Scientist: The target is bacterial ferritin, with this sequence: MAKKAPKKLDLAPKRLGSDQLLKALNAQVGNEMHASMQYIAIAAHFDAENLPRLAAFFYRQADEERAHSMKFVRHVVDLGGHLAMPAIAAPKATFASAAEAVALSLKWEHTVTGQIYDLVDIAKGDRNYISMRFLDWFVSEQLEEINSMETLLAIVERAGEDNLLLVEDYIAQNAIGDGGGGPAEGGEGA

The starting minibinder is: MTEKEAREAFKEAYDKSKTLGELDEGIAKVFDQGDDEDMLLSVFFSLTSPDGEESENLSEYFFN

A model of the two together, with the target as the first chain:
């Protein structure tokens, strides 16, 4: 027999979240989805350049950012909030170099990290401990995502644009940024 | 409040709660009782971690 079944709590029949927190959480659904769309565009750029390891890395990153967006959707619903999907701007479509594409990705990881910290500040000010714990996972995740993208940028810059096959070989021999996670597996809340 | 006392207080808040709002209120009361916010956050995050046996069902509200 598995461990004792968890106590099932009702979702918040009264909304558990300030207007400020829920507005920021809804914005974050869009921010994470935009990151996913940006990584698709970068992956497709590398795919068209016949750089399949770089392409696969960014397609995987796109899947992860989409999963992050879905975690925020579920949290908004769990808090008894209304999901108000924001408008999502088109991602940057063209890249002059591999270094430019990866540098943009690193910039986006830093931007998302700042957005997560802003959410933590709101949840802390609200004394919303449920949301503080939910957000803590993202704080740790963003450290890994920044470290992975910094490593990739360094390798792209070191190889240079004329030697991107060295980057492909590096990725084939080294796992960058994946601690063994796949796309999020379904664990449905209410 | 000691780390052990904090663990017991958070588990009691969980055991008494029937809604997510009650749980959040119960957790807030533990933070009101203690003077060491950093220790209390550490204990709370430890009890809600998906790692290890000490999670005692608390973590499932946060990760699934």
């Amino acid at each position: 027999m598995a461990k004792k079944a968890p106590k099932k709590l009702d979702l918040a029949p009264k909304r558990l979240g300030s207007d400020q927190l829920l507005k920021a959480l809804n914005a974050q659904v869009g921010n994470e989805m935009h990151a996913s769309m940006q990584y698709i565009a970068i992956a497709a750029h590398f795919d068209a350049e016949n750089l399949p390891r770089l392409a696969a890395f960014f397609y995987r990153q796109a899947d992860e950012e989409r999963a992050h967006s879905m975690k925020f959707v579920r949290h908004v619903v769990d808090l008894g909030g209304h999901l108000a999907m924001p408008a999502i701007a088109a991602p940057k479509a063209t890249f002059a170099s591999a270094a430019e594409a990866v540098a943009l990705s690193l910039k986006w990881e830093h931007t998302v990290t700042g957005q997560i910290y802003d959410l933590v500040d709101i949840a802390k000010g609200d004394r919303n401990y449920i949301s503080m714990r939910f957000l803590d996972w993202f704080v740790s995740e963003q450290l890994e995502e920044i470290n992975s993208m910094e490593t990739l940028l360094a390798i792209v810059e070191r190889a240079g644009e004329d030697n991107l096959l060295l980057v492909e070989d590096y990725i084939a021999q080294n796992a960058i940024g994946d601690g063994g996670g796949g796309p999020a597996e379904g664990g449905e809340g209410a | 409040m000691t780390e052990k006392e904090a663990r017991e207080a958070f588990k009691e808040a969980y055991d008494k709660s029937k809604t997510l709002g009650e749980l959040d209120e119960g957790i807030a009361k533990v933070f009101d009782q203690g003077d060491d916010e950093d220790m209390l956050l550490s204990v709370f995050f430890s009890l809600t971690s998906p790692d290890g046996e000490e999670s005692e069902n608390l973590s499932e509200y946060f990760f699934n």

All structures and effects on binding here are computed predictions, with no assay behind them.

For the first trial, is binding preserved in the binder's D24P+F45W+E60I variant?

Colleague: No, predicted binding is reduced. In the parent sequence, Asp24 in helix 2 hydrogen-bonds to the backbone of target Tyr129 and Ile130. Binder Phe45 rests on target Met132, Arg133 and Asp136, and binder Glu60 on target Pro6. The variant cannot be placed reliably. Proline may distort the helix and cannot make those hydrogen bonds, but any of the three substitutions could contribute.

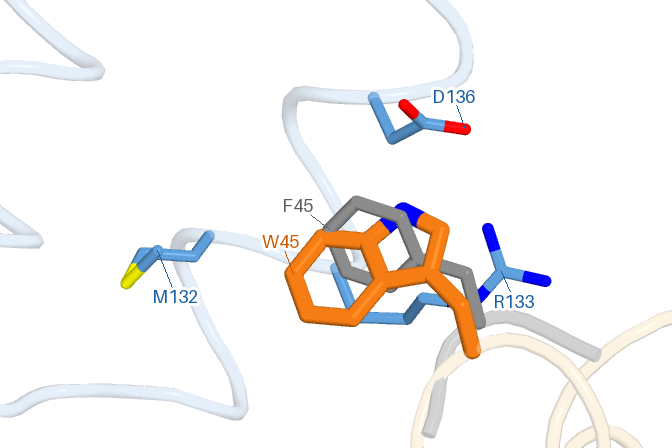
F45W beside target Met132, Arg133 and Asp136, with the old side chain gray, the new one orange and target residues blue. Each close-up shows one of several predicted models, with close polar atoms joined by dashes; a bond that most other predictions lack is treated as absent in the text.

Scientist: Does G21Y+D24N bind more tightly than the parent sequence?

Colleague: Yes, it is predicted to bind far more tightly, and it becomes the parent sequence. Binder Gly21 only grazes target Leu16, whereas tyrosine lies against both Lys14 and Leu16. Binder Asn24 keeps the aspartate's hydrogen bonds, adds one to the backbone of target Arg127 and touches target Asn128. Its amide can donate a hydrogen bond as well as accept one, which plausibly suits this exposed backbone. Either substitution, or both, may supply the gain.

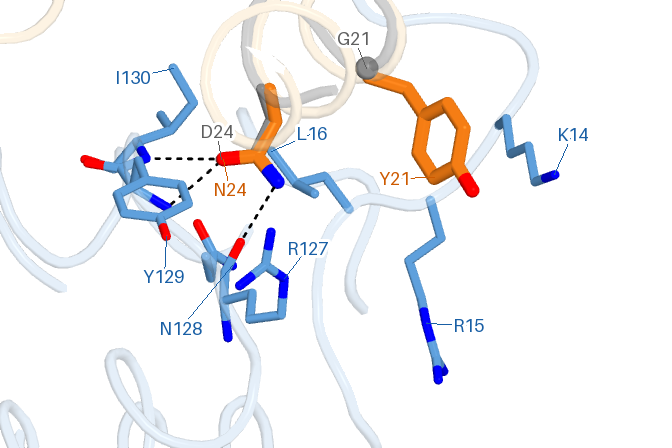
G21Y and D24N with target Lys14 to Leu16 and Arg127 to Ile130.

Scientist: If F44L+F63L were made, would binding suffer?

Colleague: No, it is expected to hold steady, and the parent sequence stays. Both binder phenylalanines contact target Arg133, and Phe44 also meets target Tyr129. The smaller leucines hardly reach the target. Binder Phe45 picks up target Met132, but other contacts are lost, so the contacts don't readily explain the tolerance.

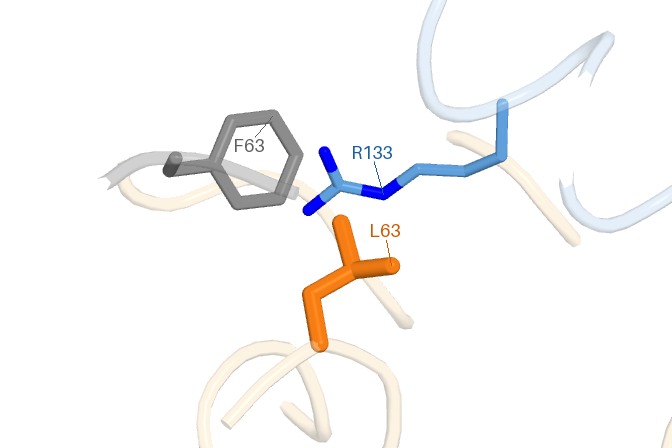
F63L near target Arg133, with the old binder laid onto the new pose.

Scientist: Is binding preserved with F31L+F44H?

Colleague: No, the prediction drops sharply. Binder Phe31 and Phe44 meet target Tyr129 from separate helices, with Phe44 also on target Arg133. The variant has no dependable pose, but shrinking one side chain while making the other more polar may spoil the hydrophobic seat for that tyrosine.

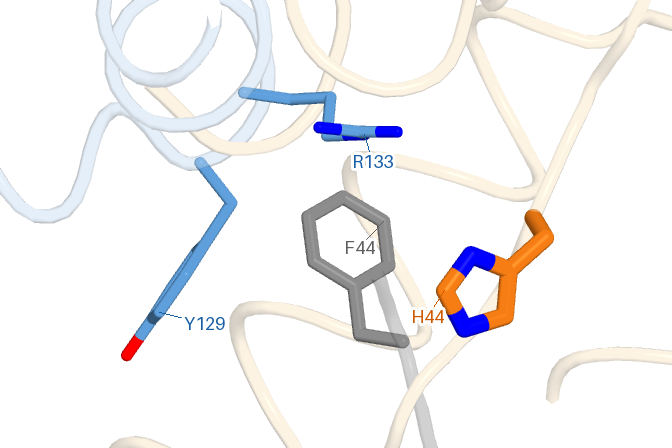
F44H near target Tyr129 and Arg133, with the variant laid onto the earlier design's pose.

Scientist: Does E37Q+T48W bind more tightly?

Colleague: No, modelled binding is essentially unchanged, so neither is kept. Binder Glu37 only brushes target Lys124, and glutamine makes no lasting contact. Binder Thr48 touches and hydrogen-bonds to target Arg133, which tryptophan merely skims. That hydrogen bond therefore seems dispensable here.

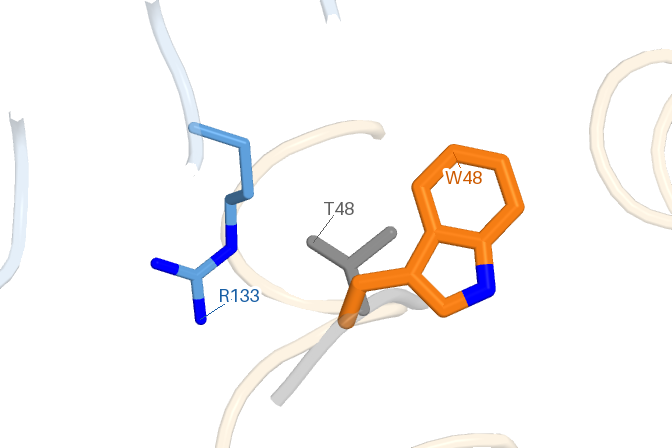
T48W beside target Arg133.

Scientist: Would binding suffer with Y61T+F63Y?

Colleague: Yes, it is predicted to suffer badly. In binder helix 4, Tyr61 scarcely meets target Ile130, while Phe63 leans on target Arg133. These modest contacts don't explain so large a loss, and the variant's placement is uncertain. Threonine is less favorable in helices, so the binder's own structure may be affected.

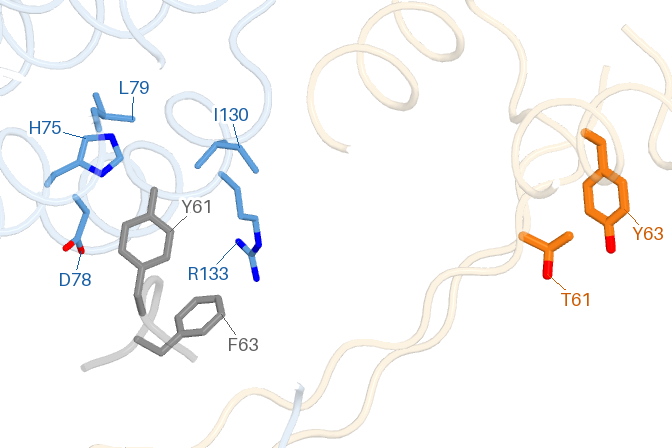
Y61T and F63Y near target His75, Asp78, Leu79, Ile130 and Arg133, with the variant laid onto the earlier design's pose.

Scientist: Is binding preserved in the F44W+G52Y+E54I variant?

Colleague: Preserved and improved in the prediction, making this the parent sequence. Binder Phe44 lies against target Tyr129 and Arg133. Tryptophan instead meets Tyr129 and Ile130 and hydrogen-bonds to the Tyr129 backbone, using a ring NH that phenylalanine lacks. The pose shifts, bringing binder Leu41 and Phe45 onto target Met132, and binder Leu58 onto target Leu9. Binder loop positions 52 and 54 make no stable contact before or after, so tryptophan is the likeliest contributor, though it isn't tested alone.

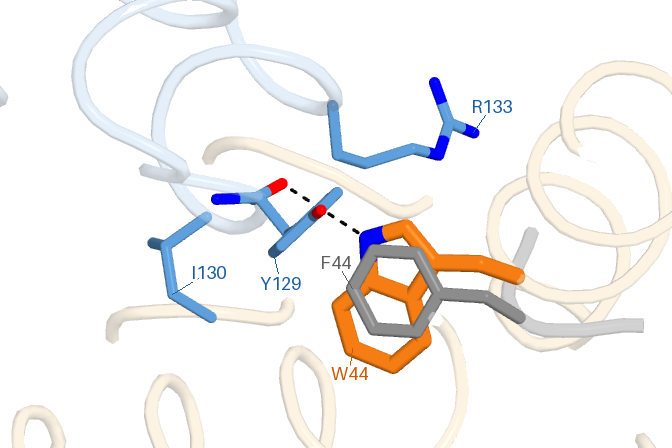
F44W with target Tyr129, Ile130 and Arg133.

Scientist: Does Y52G+E60H bind more tightly than that parent sequence?

Colleague: Yes, computed binding is tighter, and both substitutions carry forward. Binder position 52 returns to glycine, still without a steady partner. Binder Glu60 gives up a salt bridge with target Arg74, and histidine forms no replacement. Elsewhere, the backbone of binder Asn64 bonds to that arginine, and binder Leu41 reaches target Tyr129. The benefit may be indirect.

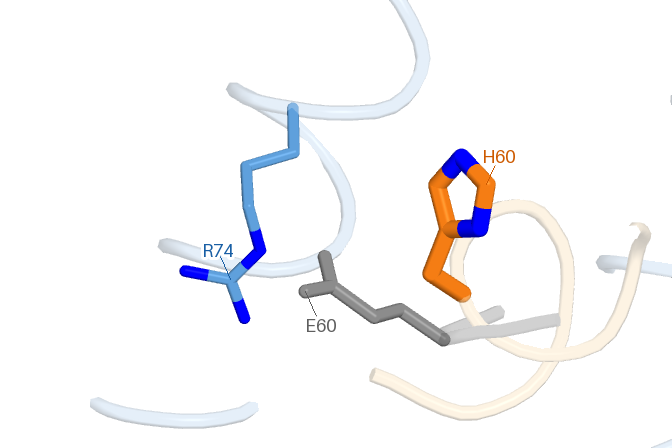
E60H near target Arg74.

Scientist: If F31Y+F63Q were made, would binding suffer?

Colleague: Yes, predicted binding would suffer. Either ring at binder position 31 contacts target Tyr129. Binder Gln63 keeps the backbone hydrogen bond to target Lys71 and rests against it, but loses phenylalanine's packing on target Arg133 and Trp137. A flexible amide probably covers those flat groups less well. Binder Leu41 and Trp44 also stop packing against target Tyr129, despite new polar contacts elsewhere.

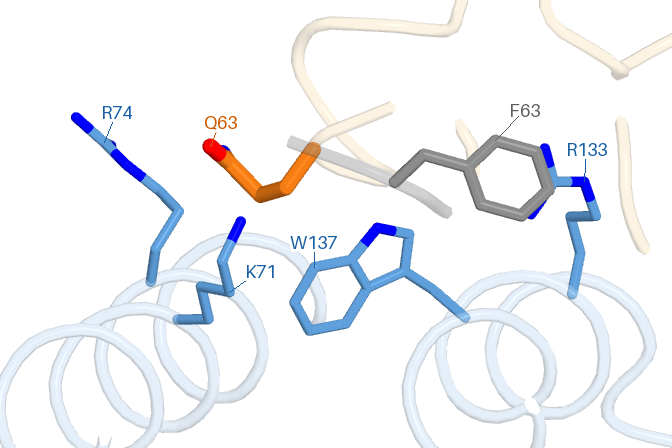
F63Q with target Lys71, Arg74, Arg133 and Trp137.

Scientist: Is binding preserved with L20F+L23F?

Colleague: No, it is greatly reduced in the model. Both binder leucines touch target Ile130, and Leu20 also meets target Asp78. The phenylalanines keep Ile130 and reach target Leu9, with Phe20 trading Asp78 for target Asp10 and Leu11. Meanwhile, binder Tyr21 loses target Leu16. The bulkier rings may disturb how helix 2 sits, though the contacts alone don't explain the size of the drop.

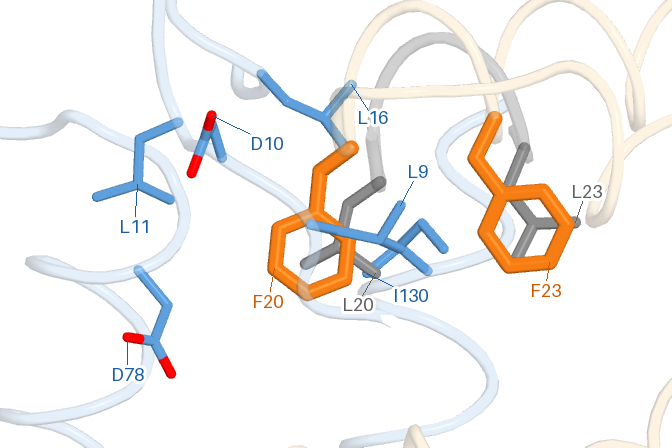
L20F and L23F among target Leu9, Asp10, Leu11, Leu16, Asp78 and Ile130.

Scientist: Does N24V+I27V bind more tightly?

Colleague: No, binding is predicted to be far weaker. Binder Val24 still touches target Leu16 and Ile130, but its nonpolar side chain cannot reproduce asparagine's hydrogen bonds to the backbone of target Arg127, Tyr129 and Ile130. Binder Val27 retains isoleucine's contact with target Tyr129, so position 24 looks the likelier cause.

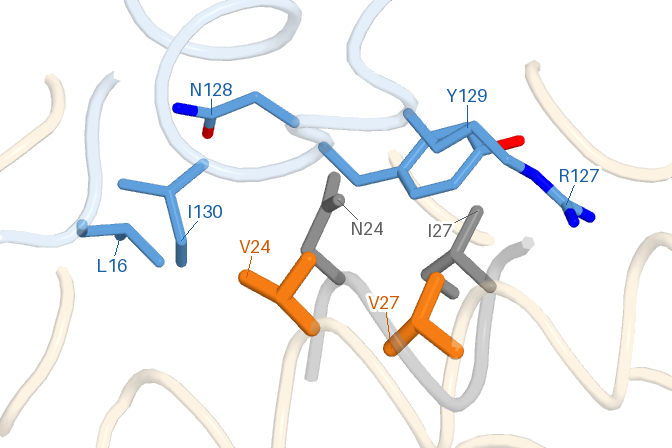
N24V and I27V with target Leu16 and Arg127 to Ile130.

Scientist: Would binding suffer with I27V+Y61F?

Colleague: No, it should hold steady according to the prediction, and the parent sequence stays. Binder position 27 still meets target Tyr129, and the ring at 61 still meets target Asp78 without its hydroxyl. Tolerance of I27V here supports attributing the previous trial's loss mainly to N24V.

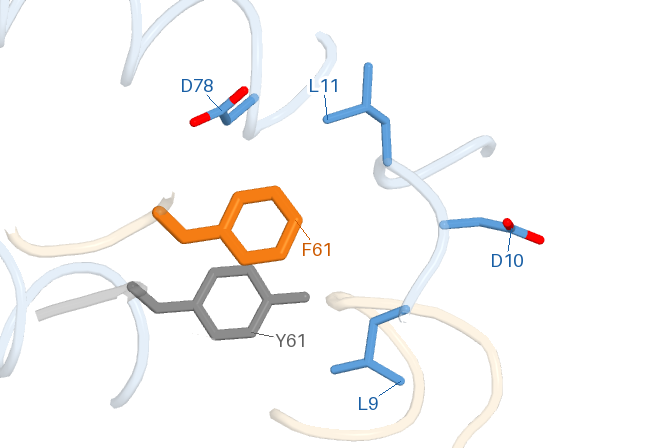
Y61F near target Leu9, Asp10, Leu11 and Asp78.

Scientist: Is binding preserved in the W44L+F63L variant?

Colleague: No, computed binding is reduced. Binder Leu44 loses tryptophan's hydrogen bond and most of its contact with target Tyr129. Binder Leu63 loses target Trp137 and only skims target Lys71 and Arg133. The same leucines are tolerated in the earlier parent sequence, probably because they replace less there: neither that hydrogen bond nor the Trp137 contact is present.

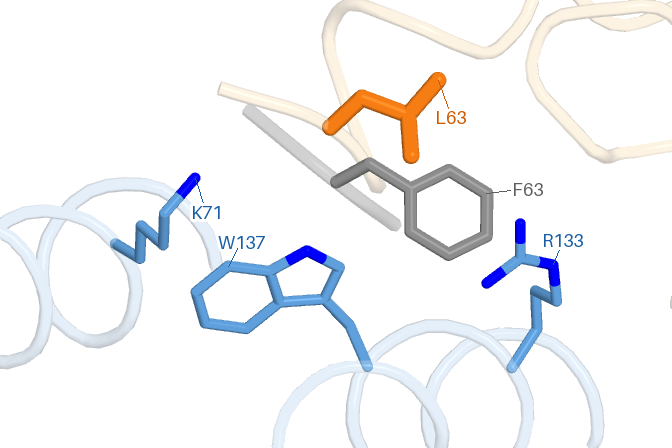
F63L with target Lys71, Arg133 and Trp137.

Scientist: Does F62K+F63Y bind more tightly than the parent sequence?

Colleague: No, modelled binding is weaker. Binder Phe62 nestles against target Ile130, Arg133 and Phe134. Lysine gives that up and puts a positive charge near target Arg74, where repulsion is likely. The pose shifts, and the ring at binder position 63 moves from target Arg133 and Trp137 to target Leu11.

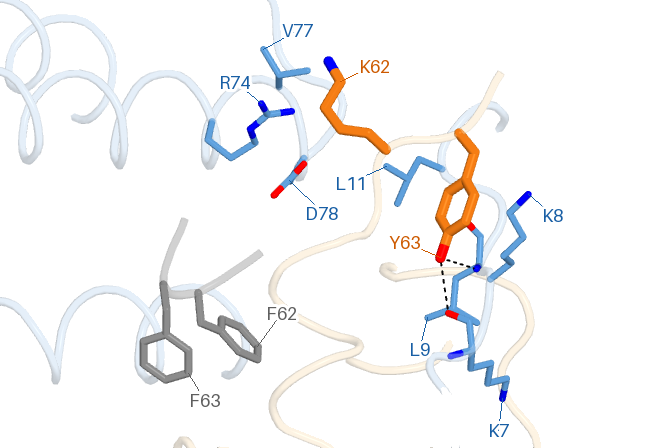
F62K and F63Y near target Lys7 to Leu9, Leu11, Arg74, Val77 and Asp78, with the old binder laid onto the new pose.

Scientist: If W44V+F63Y were made, would binding suffer?

Colleague: Yes, it is expected to suffer. Binder Tyr63 keeps phenylalanine's contacts this time and adds a hydrogen bond to target Arg133. Binder Val44, however, loses both the packing and the hydrogen bond with target Tyr129. Valine's short reach is the more plausible cause.

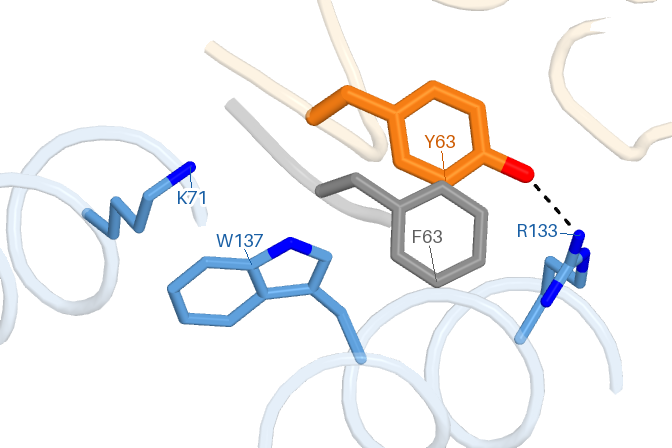
F63Y with target Lys71, Arg133 and Trp137.

Scientist: Is binding preserved with F31Y+W44V?

Colleague: No, predicted binding falls. Binder Tyr31 stays on target Tyr129 as phenylalanine does, but Val44 again loses hold, and binder Leu41 and Phe45 leave target Met132. The repeated loss points to W44V, although a cost from F31Y can't be excluded.

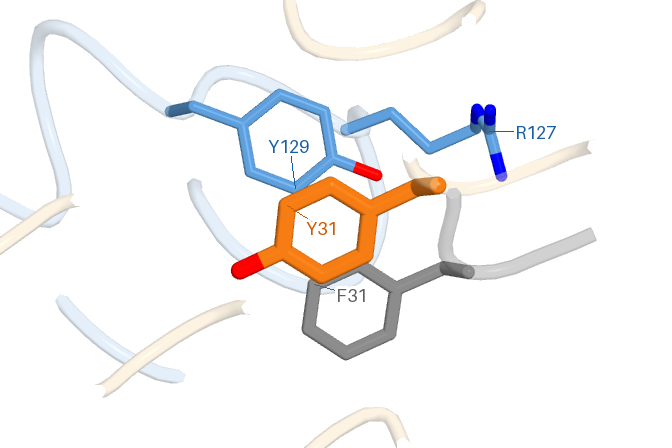
F31Y beside target Arg127 and Tyr129.

Scientist: Does N24D+W44L bind more tightly?

Colleague: No, it is much weaker in the prediction. Binder Asp24 still bonds to the backbone of target Tyr129 and Ile130 but loses the bond to Arg127, as expected of a carboxylate with no hydrogen to donate. Binder Leu44 again loses tryptophan's grip on target Tyr129. The drop exceeds that for W44L+F63L, suggesting that the amide at 24 matters in its own right.

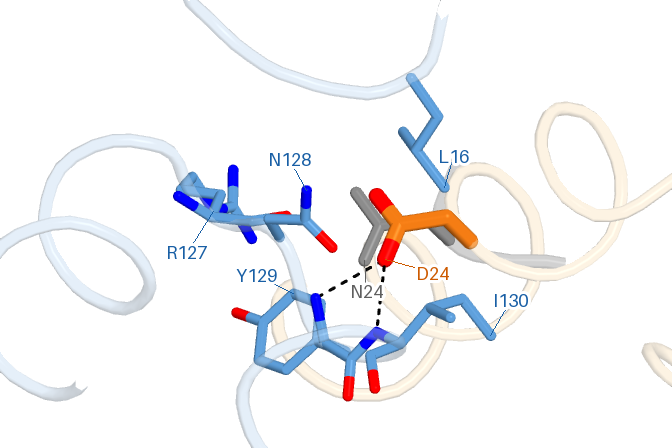
N24D with target Leu16 and Arg127 to Ile130.

Scientist: Would binding suffer with K29E+H60P?

Colleague: No, computed binding holds steady, and neither is kept. Neither binder position has a persistent target contact before or after, which may explain why a charge reversal and even a proline are tolerated. Elsewhere, binder Asp15 gains a salt bridge with target Lys4, while binder Leu41 leaves target Tyr129 and binder Phe45 loses its backbone bond to target Arg133.

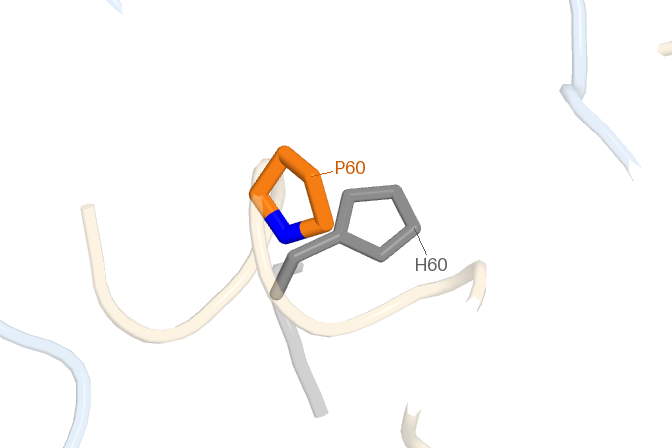
H60P, with no target residue close enough to be drawn.

Scientist: Which design ranks best overall?

Colleague: The one carrying G21Y+D24N+F44W+E54I+E60H, which has a confidently modelled interface and is predicted to bind far better than the start. Its sequence is: MTEKEAREAFKEAYDKSKTLYELNEGIAKVFDQGDDEDMLLSVWFSLTSPDGEISENLSHYFFN

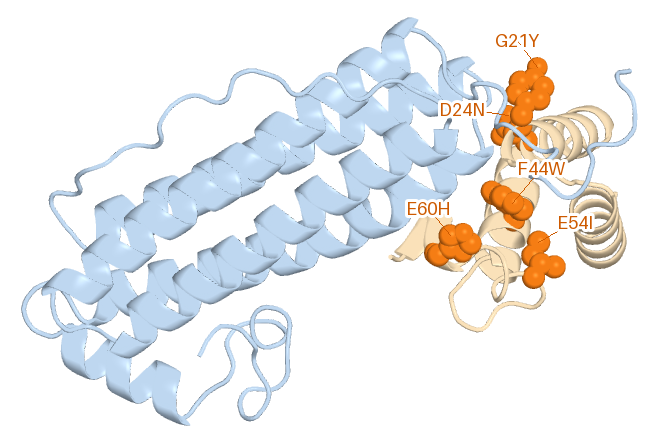
The whole final complex, with the target pale blue, the binder pale orange and side chains that differ from the start as orange spheres.

Scientist: What does this target want from a binder?

Colleague: The predictions favor hydrogen bonds to the target's backbone from Arg127 to Ile130, surrounded by hydrophobic packing. On the binder, that means asparagine at 24 and tryptophan at 44, with Ile27, Phe31 and Leu41 around target Tyr129. Binder Tyr21 covers target Lys14 and Leu16, while leucines at 20 and 23 suit target Ile130. Binder Asp32 pairs with target Arg127, though no trial tests it.

They also favor aromatic rings at binder positions 45, 62 and 63, along the target helix from Met132 to Trp137. Since the substitutions come in groups, these individual preferences remain inferences.

The changes to avoid in the binder are losing the amide at 24, shrinking Trp44, enlarging 20 and 23 together, placing a positive charge at 62 near target Arg74, and removing the ring at 63 when it reaches target Trp137. There appears to be more freedom at binder positions 29, 37 and 48, and for conservative substitutions at 27 and 61.